Designing a minibinder against a Polaromonas universal stress protein

This site on a universal stress protein from an unclassified Polaromonas poses a double problem: a partner has to satisfy the backbone hydrogen bonds of a beta strand while covering the nonpolar side chains around it. All structures and outcomes here are computational predictions, and none comes from an assay.

Target sequence: MGSLHQLLVPVDGSQTSVKALEAAIELARLNRARLRLLYVIDELDYVNGFETATAYAEQTLPFMHTDGERLLAQMRSLAEAKGVACDSVLLEAGAERLCDVVAGQARQVHADMIVLGSHGRRGLDRVLMGSDAEQIVRRAPVPVLVIKG

Starting binder, 94 residues: SLEIEFYYNGPKDDEIKEIFKKMKENRNDKEKFEELFEELLDIVKKNYKDGDGTFALIVDDDEDDDDDDDDRFFLFLILQFFAEMAKYLKKKKQ

Structure prediction before any mutation:
Amino acid sequence: MGSLHQLLVPVDGSQTSVKALEAAIELARLNRARLRLLYVIDELDYVNGFETATAYAEQTLPFMHTDGERLLAQMRSLAEAKGVACDSVLLEAGAERLCDVVAGQARQVHADMIVLGSHGRRGLDRVLMGSDAEQIVRRAPVPVLVIKG
Amino acid sequence: SLEIEFYYNGPKDDEIKEIFKKMKENRNDKEKFEELFEELLDIVKKNYKDGDGTFALIVDDDEDDDDDDDDRFFLFLILQFFAEMAKYLKKKKQ
Repeated sequence: MGSLHQLLVPVDGSQTSVKALEAAIELARLNRARLRLLYVIDELDYVNGFETATAYAEQTLPFMHTDGERLLAQMRSLAEAKGVACDSVLLEAGAERLCDVVAGQARQVHADMIVLGSHGRRGLDRVLMGSDAEQIVRRAPVPVLVIKG
Repeated sequence: SLEIEFYYNGPKDDEIKEIFKKMKENRNDKEKFEELFEELLDIVKKNYKDGDGTFALIVDDDEDDDDDDDDRFFLFLILQFFAEMAKYLKKKKQ
């Protein structure tokens, strides 16, 4: 009974992010759903006190876009290899929190479910979610599948 | 080993949490598992309102060398039922 049509998968290149994508690919394949991959540039994670606005706009931000697009291309290839329809979006968070960007994208694409990793690169506690994942779960307008390992 | 937690924050949360606990205890009894899921879904259908709650399933599949076949079957089963719940919740919001 396929009625899942659209899954939203936030990605950041971490191991748990890749495992989340793999789970989303399997769900999409079984339900004939499509995926939207989402990469969010969070400028607040890259702030040094000496970078000028010009250096940021002309050097740092374009690099983050290029790096994010490379990651998204790699992740789309994983879905395409399994025959799963997939598109992707790169967004800047700006002043918004990551969880609000994710919730907005879920609404915009009419996602049936969000699938995400429980931690970024350094998650060590198997029973706890990272703070970003917890906030996404709390704010999500749709059910959330969280993959820890 | 496979560990799964269900996070729900909405009406009748104590009942739903207890049913999910029973579902985990009956992971090897497909008929009982399905009965419990239908009971859980019925409570959600009757009580859930838009914006009321958080529905999350957290899956930790430690792929050590142990018991992969039984864990994969249970994972498949629980993911299918979570997908069924998500389908219902989307239709209610429309």

Initially, the binder's second strand (T54 to D60) runs along target V144 to K148, while its third helix lies over target L4, L30, M113, P143 and L145. Each round modifies the current lead, and all substitutions are in the binder.

Round 1. The binder with D61Y and K87I is a far stronger predicted hit than the start. At the strand's end, D61 only grazes target G149, whereas Y61 forms a backbone hydrogen bond with it. On the helix, K87 touches target S3, while I87 covers G2, S3 and L4. Extended pairing and a nonpolar neighbor for that leucine could both help. Both substitutions carry forward.

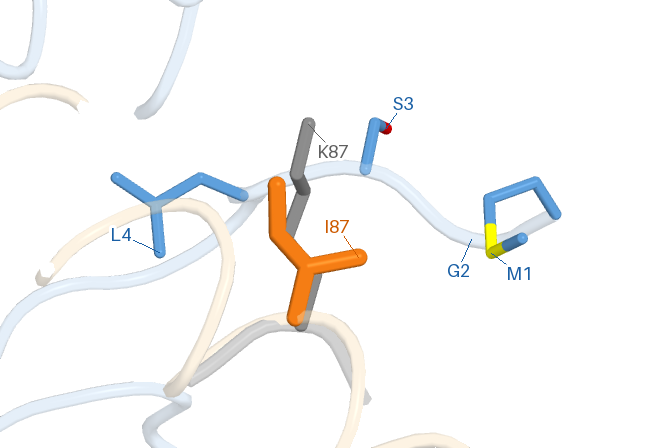
K87I beside target M1, G2, S3 and L4, with the old side chain gray, the new one orange and target residues blue. Dashes in these pictures mark polar contacts in a single prediction; a bond that most other predictions lack is treated as absent in the text.

Round 2. Were the binder to take on F55L and A86H, the predicted result would be a large loss of binding. In the current lead, F55 and A86 both touch target P143, and F55 pairs with the backbone of target V144. The variant cannot be placed reliably. Histidine may be too bulky for alanine's spot, though F55L could also contribute.

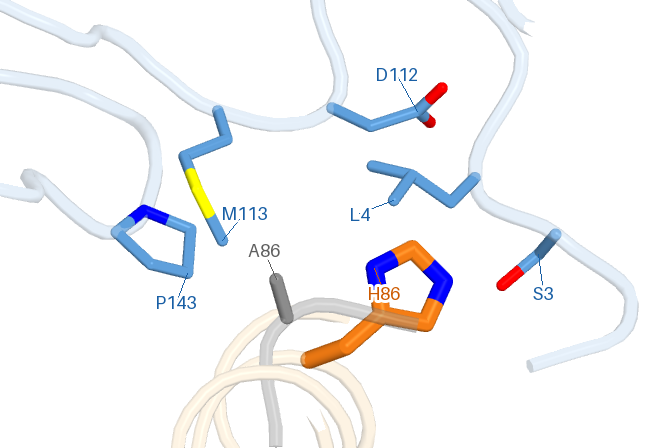
A86H with target S3, L4, D112, M113 and P143.

Round 3. Checked in silico, L57E with I58A looks like a major downgrade. L57 hydrogen-bonds through its backbone to target V144 and V146 and rests against L145, while I58 contacts target L128 and V146. No dependable complex emerges. Putting a charge in a greasy patch while trimming the neighboring side chain plausibly undermines the paired strand.

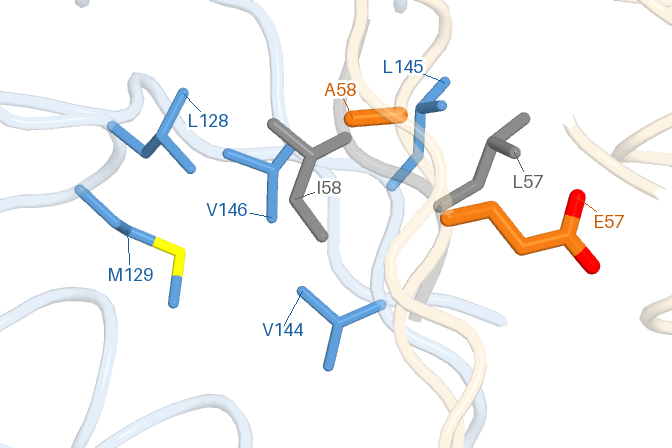
L57E and I58A with target L128, M129 and V144 to V146.

Round 4. With F82S and I87M, the binder is a far weaker predicted hit than the current lead. F82 spans target M113, P143, V144 and L145, and I87 covers the target's N-terminal stretch. The new binding mode is uncertain. Serine cannot fill an aromatic ring's space, making F82S my first suspect, but it is not tested alone.

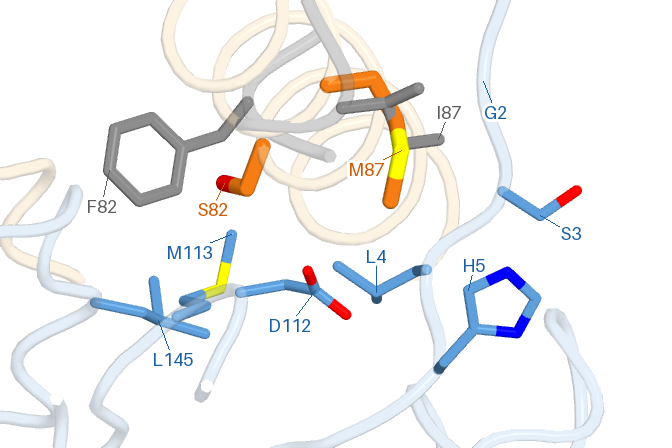
F82S and I87M with target G2 to H5, D112, M113 and L145.

Round 5. Taking on E5L and A86L would bring a steep loss of predicted binding. E5 has no persistent target contact, A86 sits against target P143, and the variant finds no trustworthy placement. Alongside the histidine result, this suggests limited room at 86, although E5L might disturb the binder's own first strand.

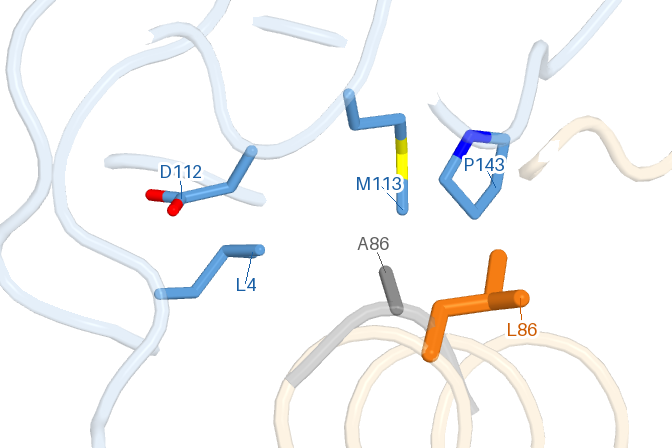
A86L near target L4, D112, M113 and P143, with the variant laid onto the earlier design's pose.

Round 6. In silico, L79F with L89A looks like a big downgrade. L79 touches target L145, and F79 adds A23 and I147. A89 keeps leucine's contact with target P143, and binder E63 now meets target K19. These contacts do not explain the drop. The ring may crowd the interface, or alanine may cover the proline less well.

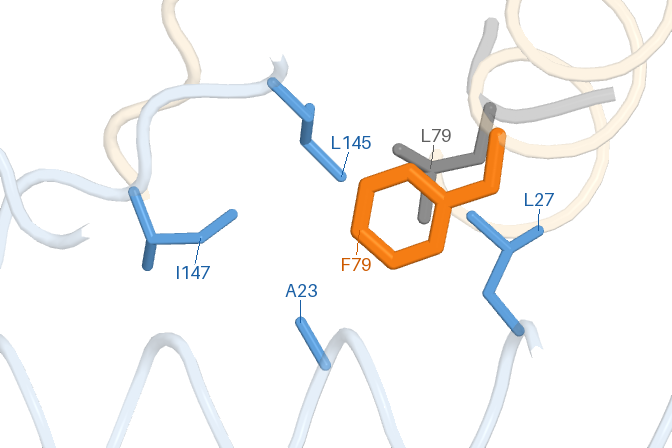
L79F with target A23, L27, L145 and I147.

Round 7. The binder with E5M and L57A is predicted to be a much weaker hit than the current lead. E5 has no lasting hold on the target, but L57 lies against target L145 in the middle of the paired strand. The variant's position is unresolved. Alanine can still make backbone bonds, so this and round 3 suggest that leucine's nonpolar bulk matters, though both rounds include a second substitution.

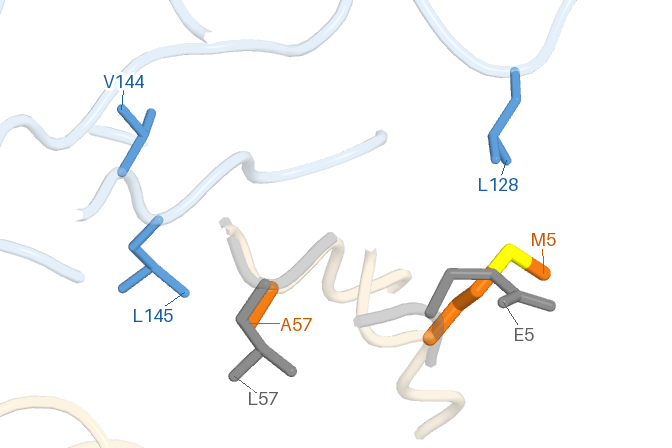
L57A and E5M with target L128, V144 and L145.

Round 8. Were the binder to adopt D60W and L79M, a loss of binding would be expected. W60 touches target K148 as D60 does, but without a complementary charge. M79 keeps target L145 and adds A23 and L27, while binder I58 loses target L128. As in round 6, a longer reach from 79 accompanies a poorer result, with the cause unclear.

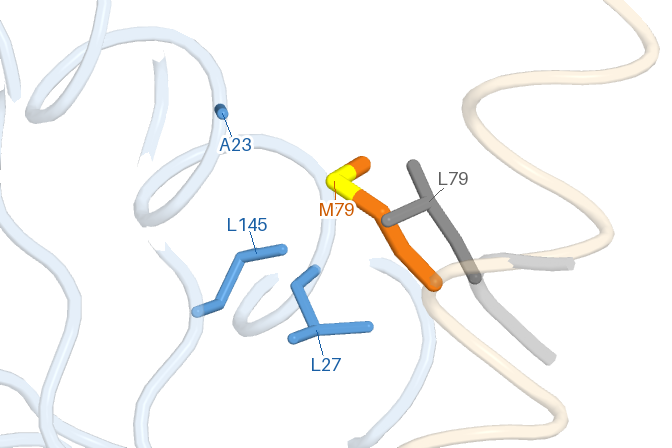
L79M with target A23, L27 and L145.

Round 9. Checked computationally, K24Y with Y61D looks like a downgrade. Neither lysine nor tyrosine at 24 engages the target consistently. Restoring D61 trades the backbone bond to target G149 for glancing contact with K19 and K148, and binder I58 loses target L128. This fits round 1: aspartate, a poor strand former, may fray the end of the pairing.

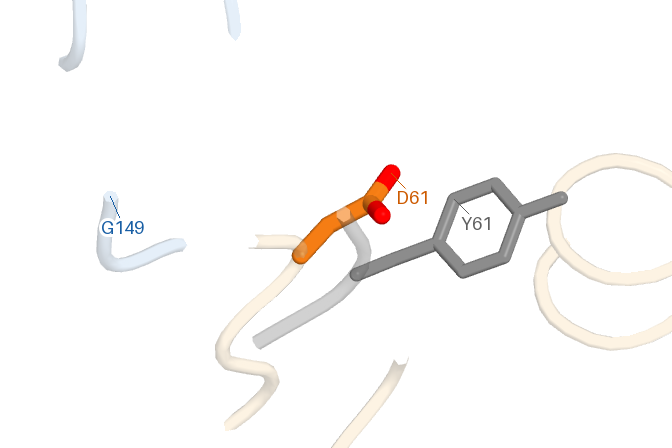
Y61D beside target G149.

Round 10. With V59N and K90A, the binder is a far weaker predicted hit than the current lead. V59 pairs with the backbone of target V146 and K148 and touches I147. K90 forms a salt bridge with target D112 and a hydrogen bond to the H110 backbone. No convincing complex is found. Losing a good strand former or the charge pair could each be responsible.

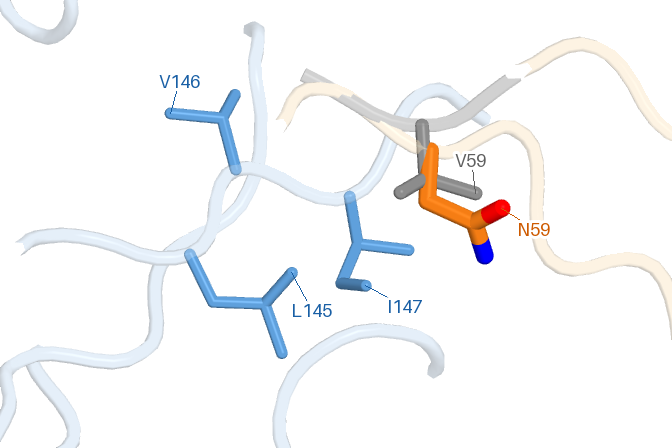
V59N with target L145, V146 and I147.

Round 11. Adopting A56S and I87T would mean a large predicted loss of binding. A56 nestles against target V137 and V144, and I87 against G2, S3 and L4. The variant has no well-defined docking position. Each substitution brings a hydroxyl next to nonpolar side chains, where shedding water may cost more than it returns.

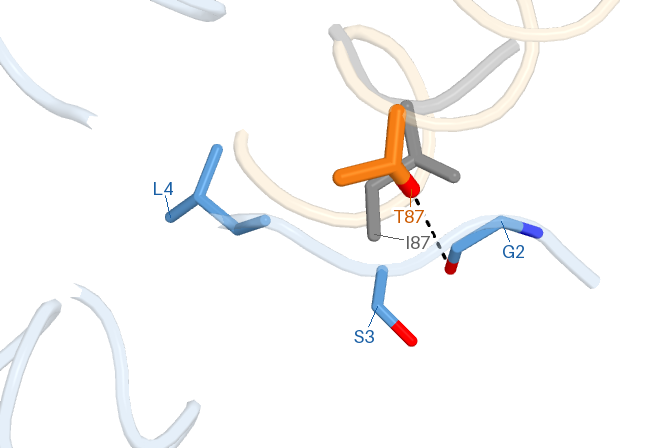
I87T with target G2, S3 and L4.

Round 12. In silico, D60N with Y61K looks like a wash, and the current lead stays. N60 still touches target K148, and K61 keeps the backbone bond to target G149. Binder E63 gains a hydrogen bond to target Q15 and a salt bridge with K19. Neither the charge at 60 nor the ring at 61 seems essential, although the new contacts may mask a cost.

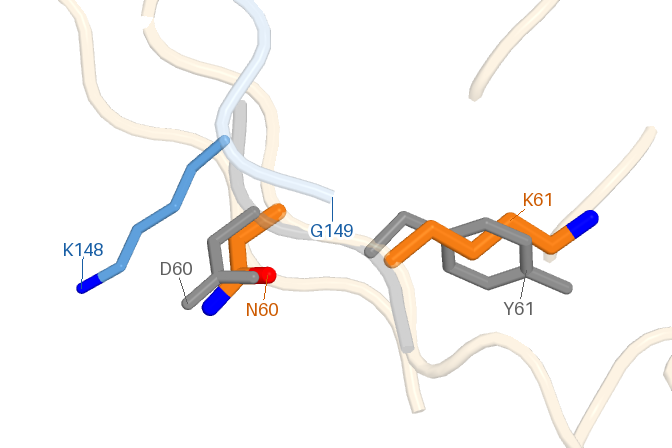
D60N and Y61K with target K148 and G149.

Round 13. The binder with F55I and A86T is a stronger predicted hit than the current lead. I55 retains phenylalanine's contact with target P143 and backbone bond to V144. Where A86 touches only target P143, T86 also reaches L4, D112 and M113, while binder I58 loses target L128. Threonine may fill a space too tight for histidine or leucine, and beta-branched isoleucine suits a strand, so either could deserve credit. Both carry forward.

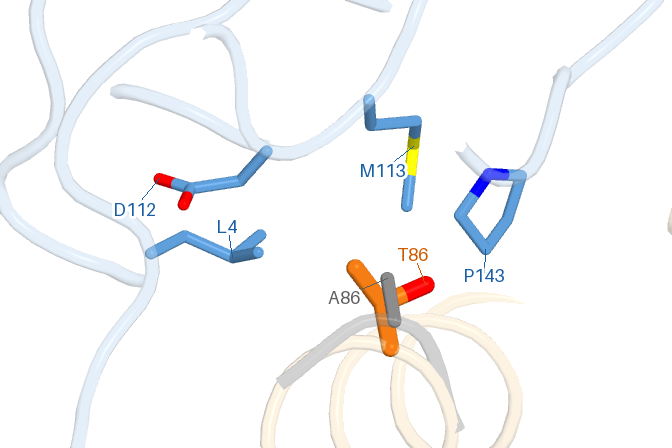
A86T with target L4, D112, M113 and P143.

Round 14. Were the binder to take on G10D and V59I, predicted binding would fall sharply. Loop position 10 stays out of regular target contact. I59 keeps valine's backbone bonds to target V146 and K148 and adds contact with L145 and I147, so the contacts offer no explanation. The extra carbon might crowd the strand, or the loop might need glycine's flexibility.

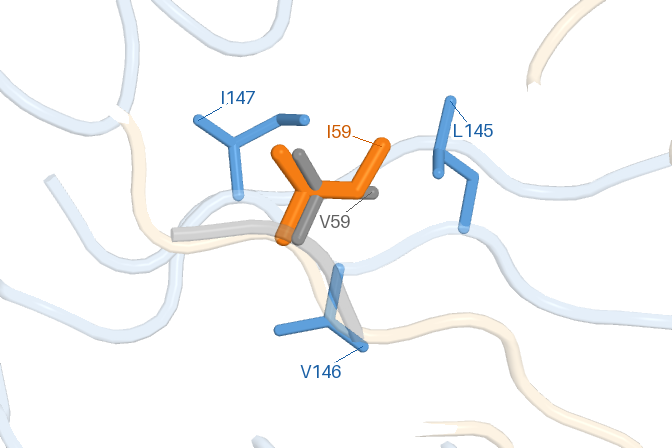
V59I with target L145, V146 and I147.

Round 15. Checked in silico, T54F with T86M looks like a major downgrade. F54 still touches target V137 and R138 but loses threonine's hydrogen bond to the V137 backbone. M86 keeps target M113 and P143 but loses L4 and D112. Elsewhere, binder Y7 gains target M129, and binder I58 swaps target K148 for L128. Both the missing hydroxyl at 54 and another large residue at 86 are plausible costs.

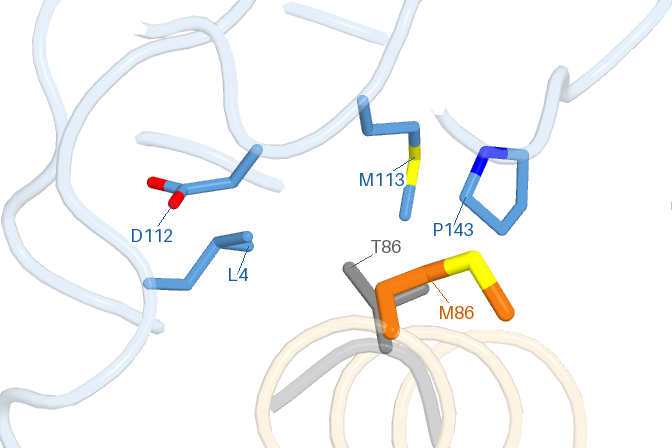
T86M with target L4, D112, M113 and P143.

Round 16. With T54W and I55W, the binder is a far weaker predicted hit than the current lead. T54 hydrogen-bonds to target V137, and I55 sits against target P143 while pairing with V144. The variant cannot be positioned with any assurance. Adjacent indole rings may be too much for this end of the strand, even though 55 accommodates phenylalanine.

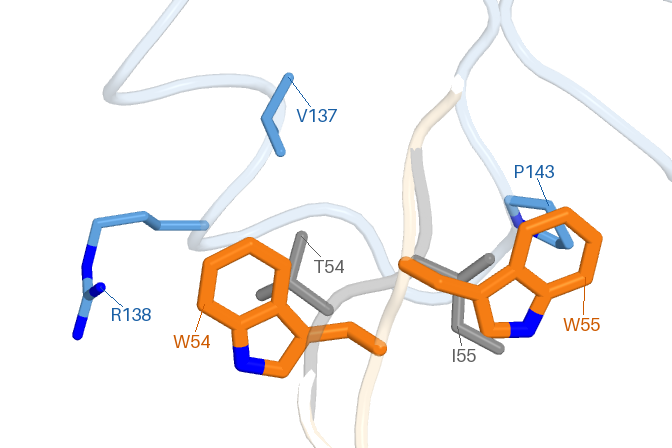
T54W and I55W with target V137, R138 and P143.

Round 17. Taking on Y48K and I58H would cause a large predicted loss of binding. Y48 only brushes target P141, whereas I58 lies against target M129, V146 and K148. No reliable arrangement is found. A polar ring probably suits that mostly nonpolar surface poorly, consistent with round 3, though Y48 could also support the binder's fold.

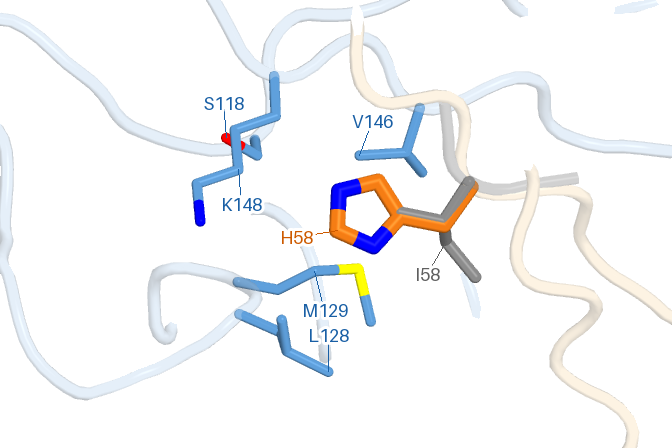
I58H with target S118, L128, M129, V146 and K148.

Round 18. Computationally, A56V with A83V looks like a wash, so neither is kept. V56 retains target V137 but loses V144, and V83 touches target L4 as alanine does. Binder T54 gains a hydrogen bond to the target V142 backbone, and Y61 regains its bond to target G149. Meanwhile T54, I58 and T86 lose side-chain contact with target V137, K148 and L4, respectively. The gains and losses may cancel.

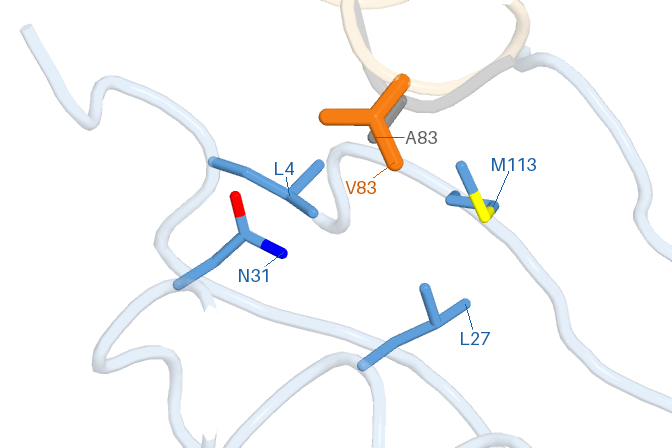
A83V with target L4, L27, N31 and M113.

The best design overall comes from round 13 and carries F55I, D61Y, A86T and K87I. It is predicted to bind far better than the start, with a confidently modelled interface.

Final sequence: SLEIEFYYNGPKDDEIKEIFKKMKENRNDKEKFEELFEELLDIVKKNYKDGDGTIALIVDYDEDDDDDDDDRFFLFLILQFFAEMTIYLKKKKQ

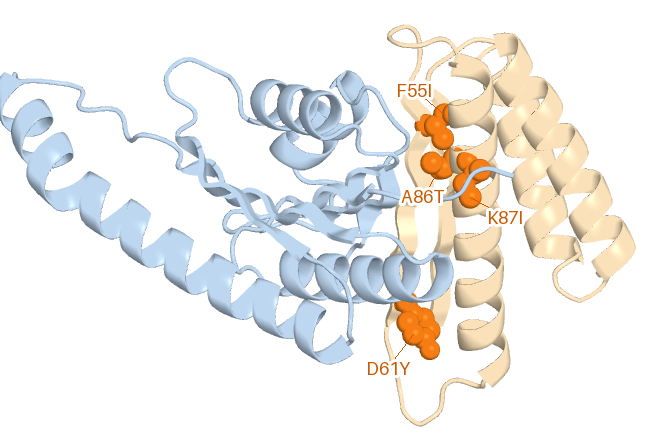
The final complex, with the target pale blue, the binder pale orange and side chains that differ from the start as orange spheres.

So what does this target want? Since substitutions come in pairs, single-position preferences remain inferences. The predictions favor a binder strand whose positions 55, 57 and 59 pair with the backbone of target V144, V146 and K148. They favor threonine at 54 for its hydrogen bond, alanine or valine at 56, and nonpolar I55, L57, I58 and V59. Tyrosine or lysine appears preferable to aspartate at 61, although the bond to target G149 does not persist in the final model.

On the binder's helix, the predictions favor F76 against target L30, L79 against target L145, and the F82 ring across target M113 and P143 to L145. Small residues at 83 and 86, especially T86, join I87 around target L4, and K90 supplies the charge for target D112. Avoid polar or undersized replacements in the nonpolar center, and bulky residues at 54 and 86. Be wary of chasing extra contacts too: variants that add them at 59 or 79 are predicted to bind worse.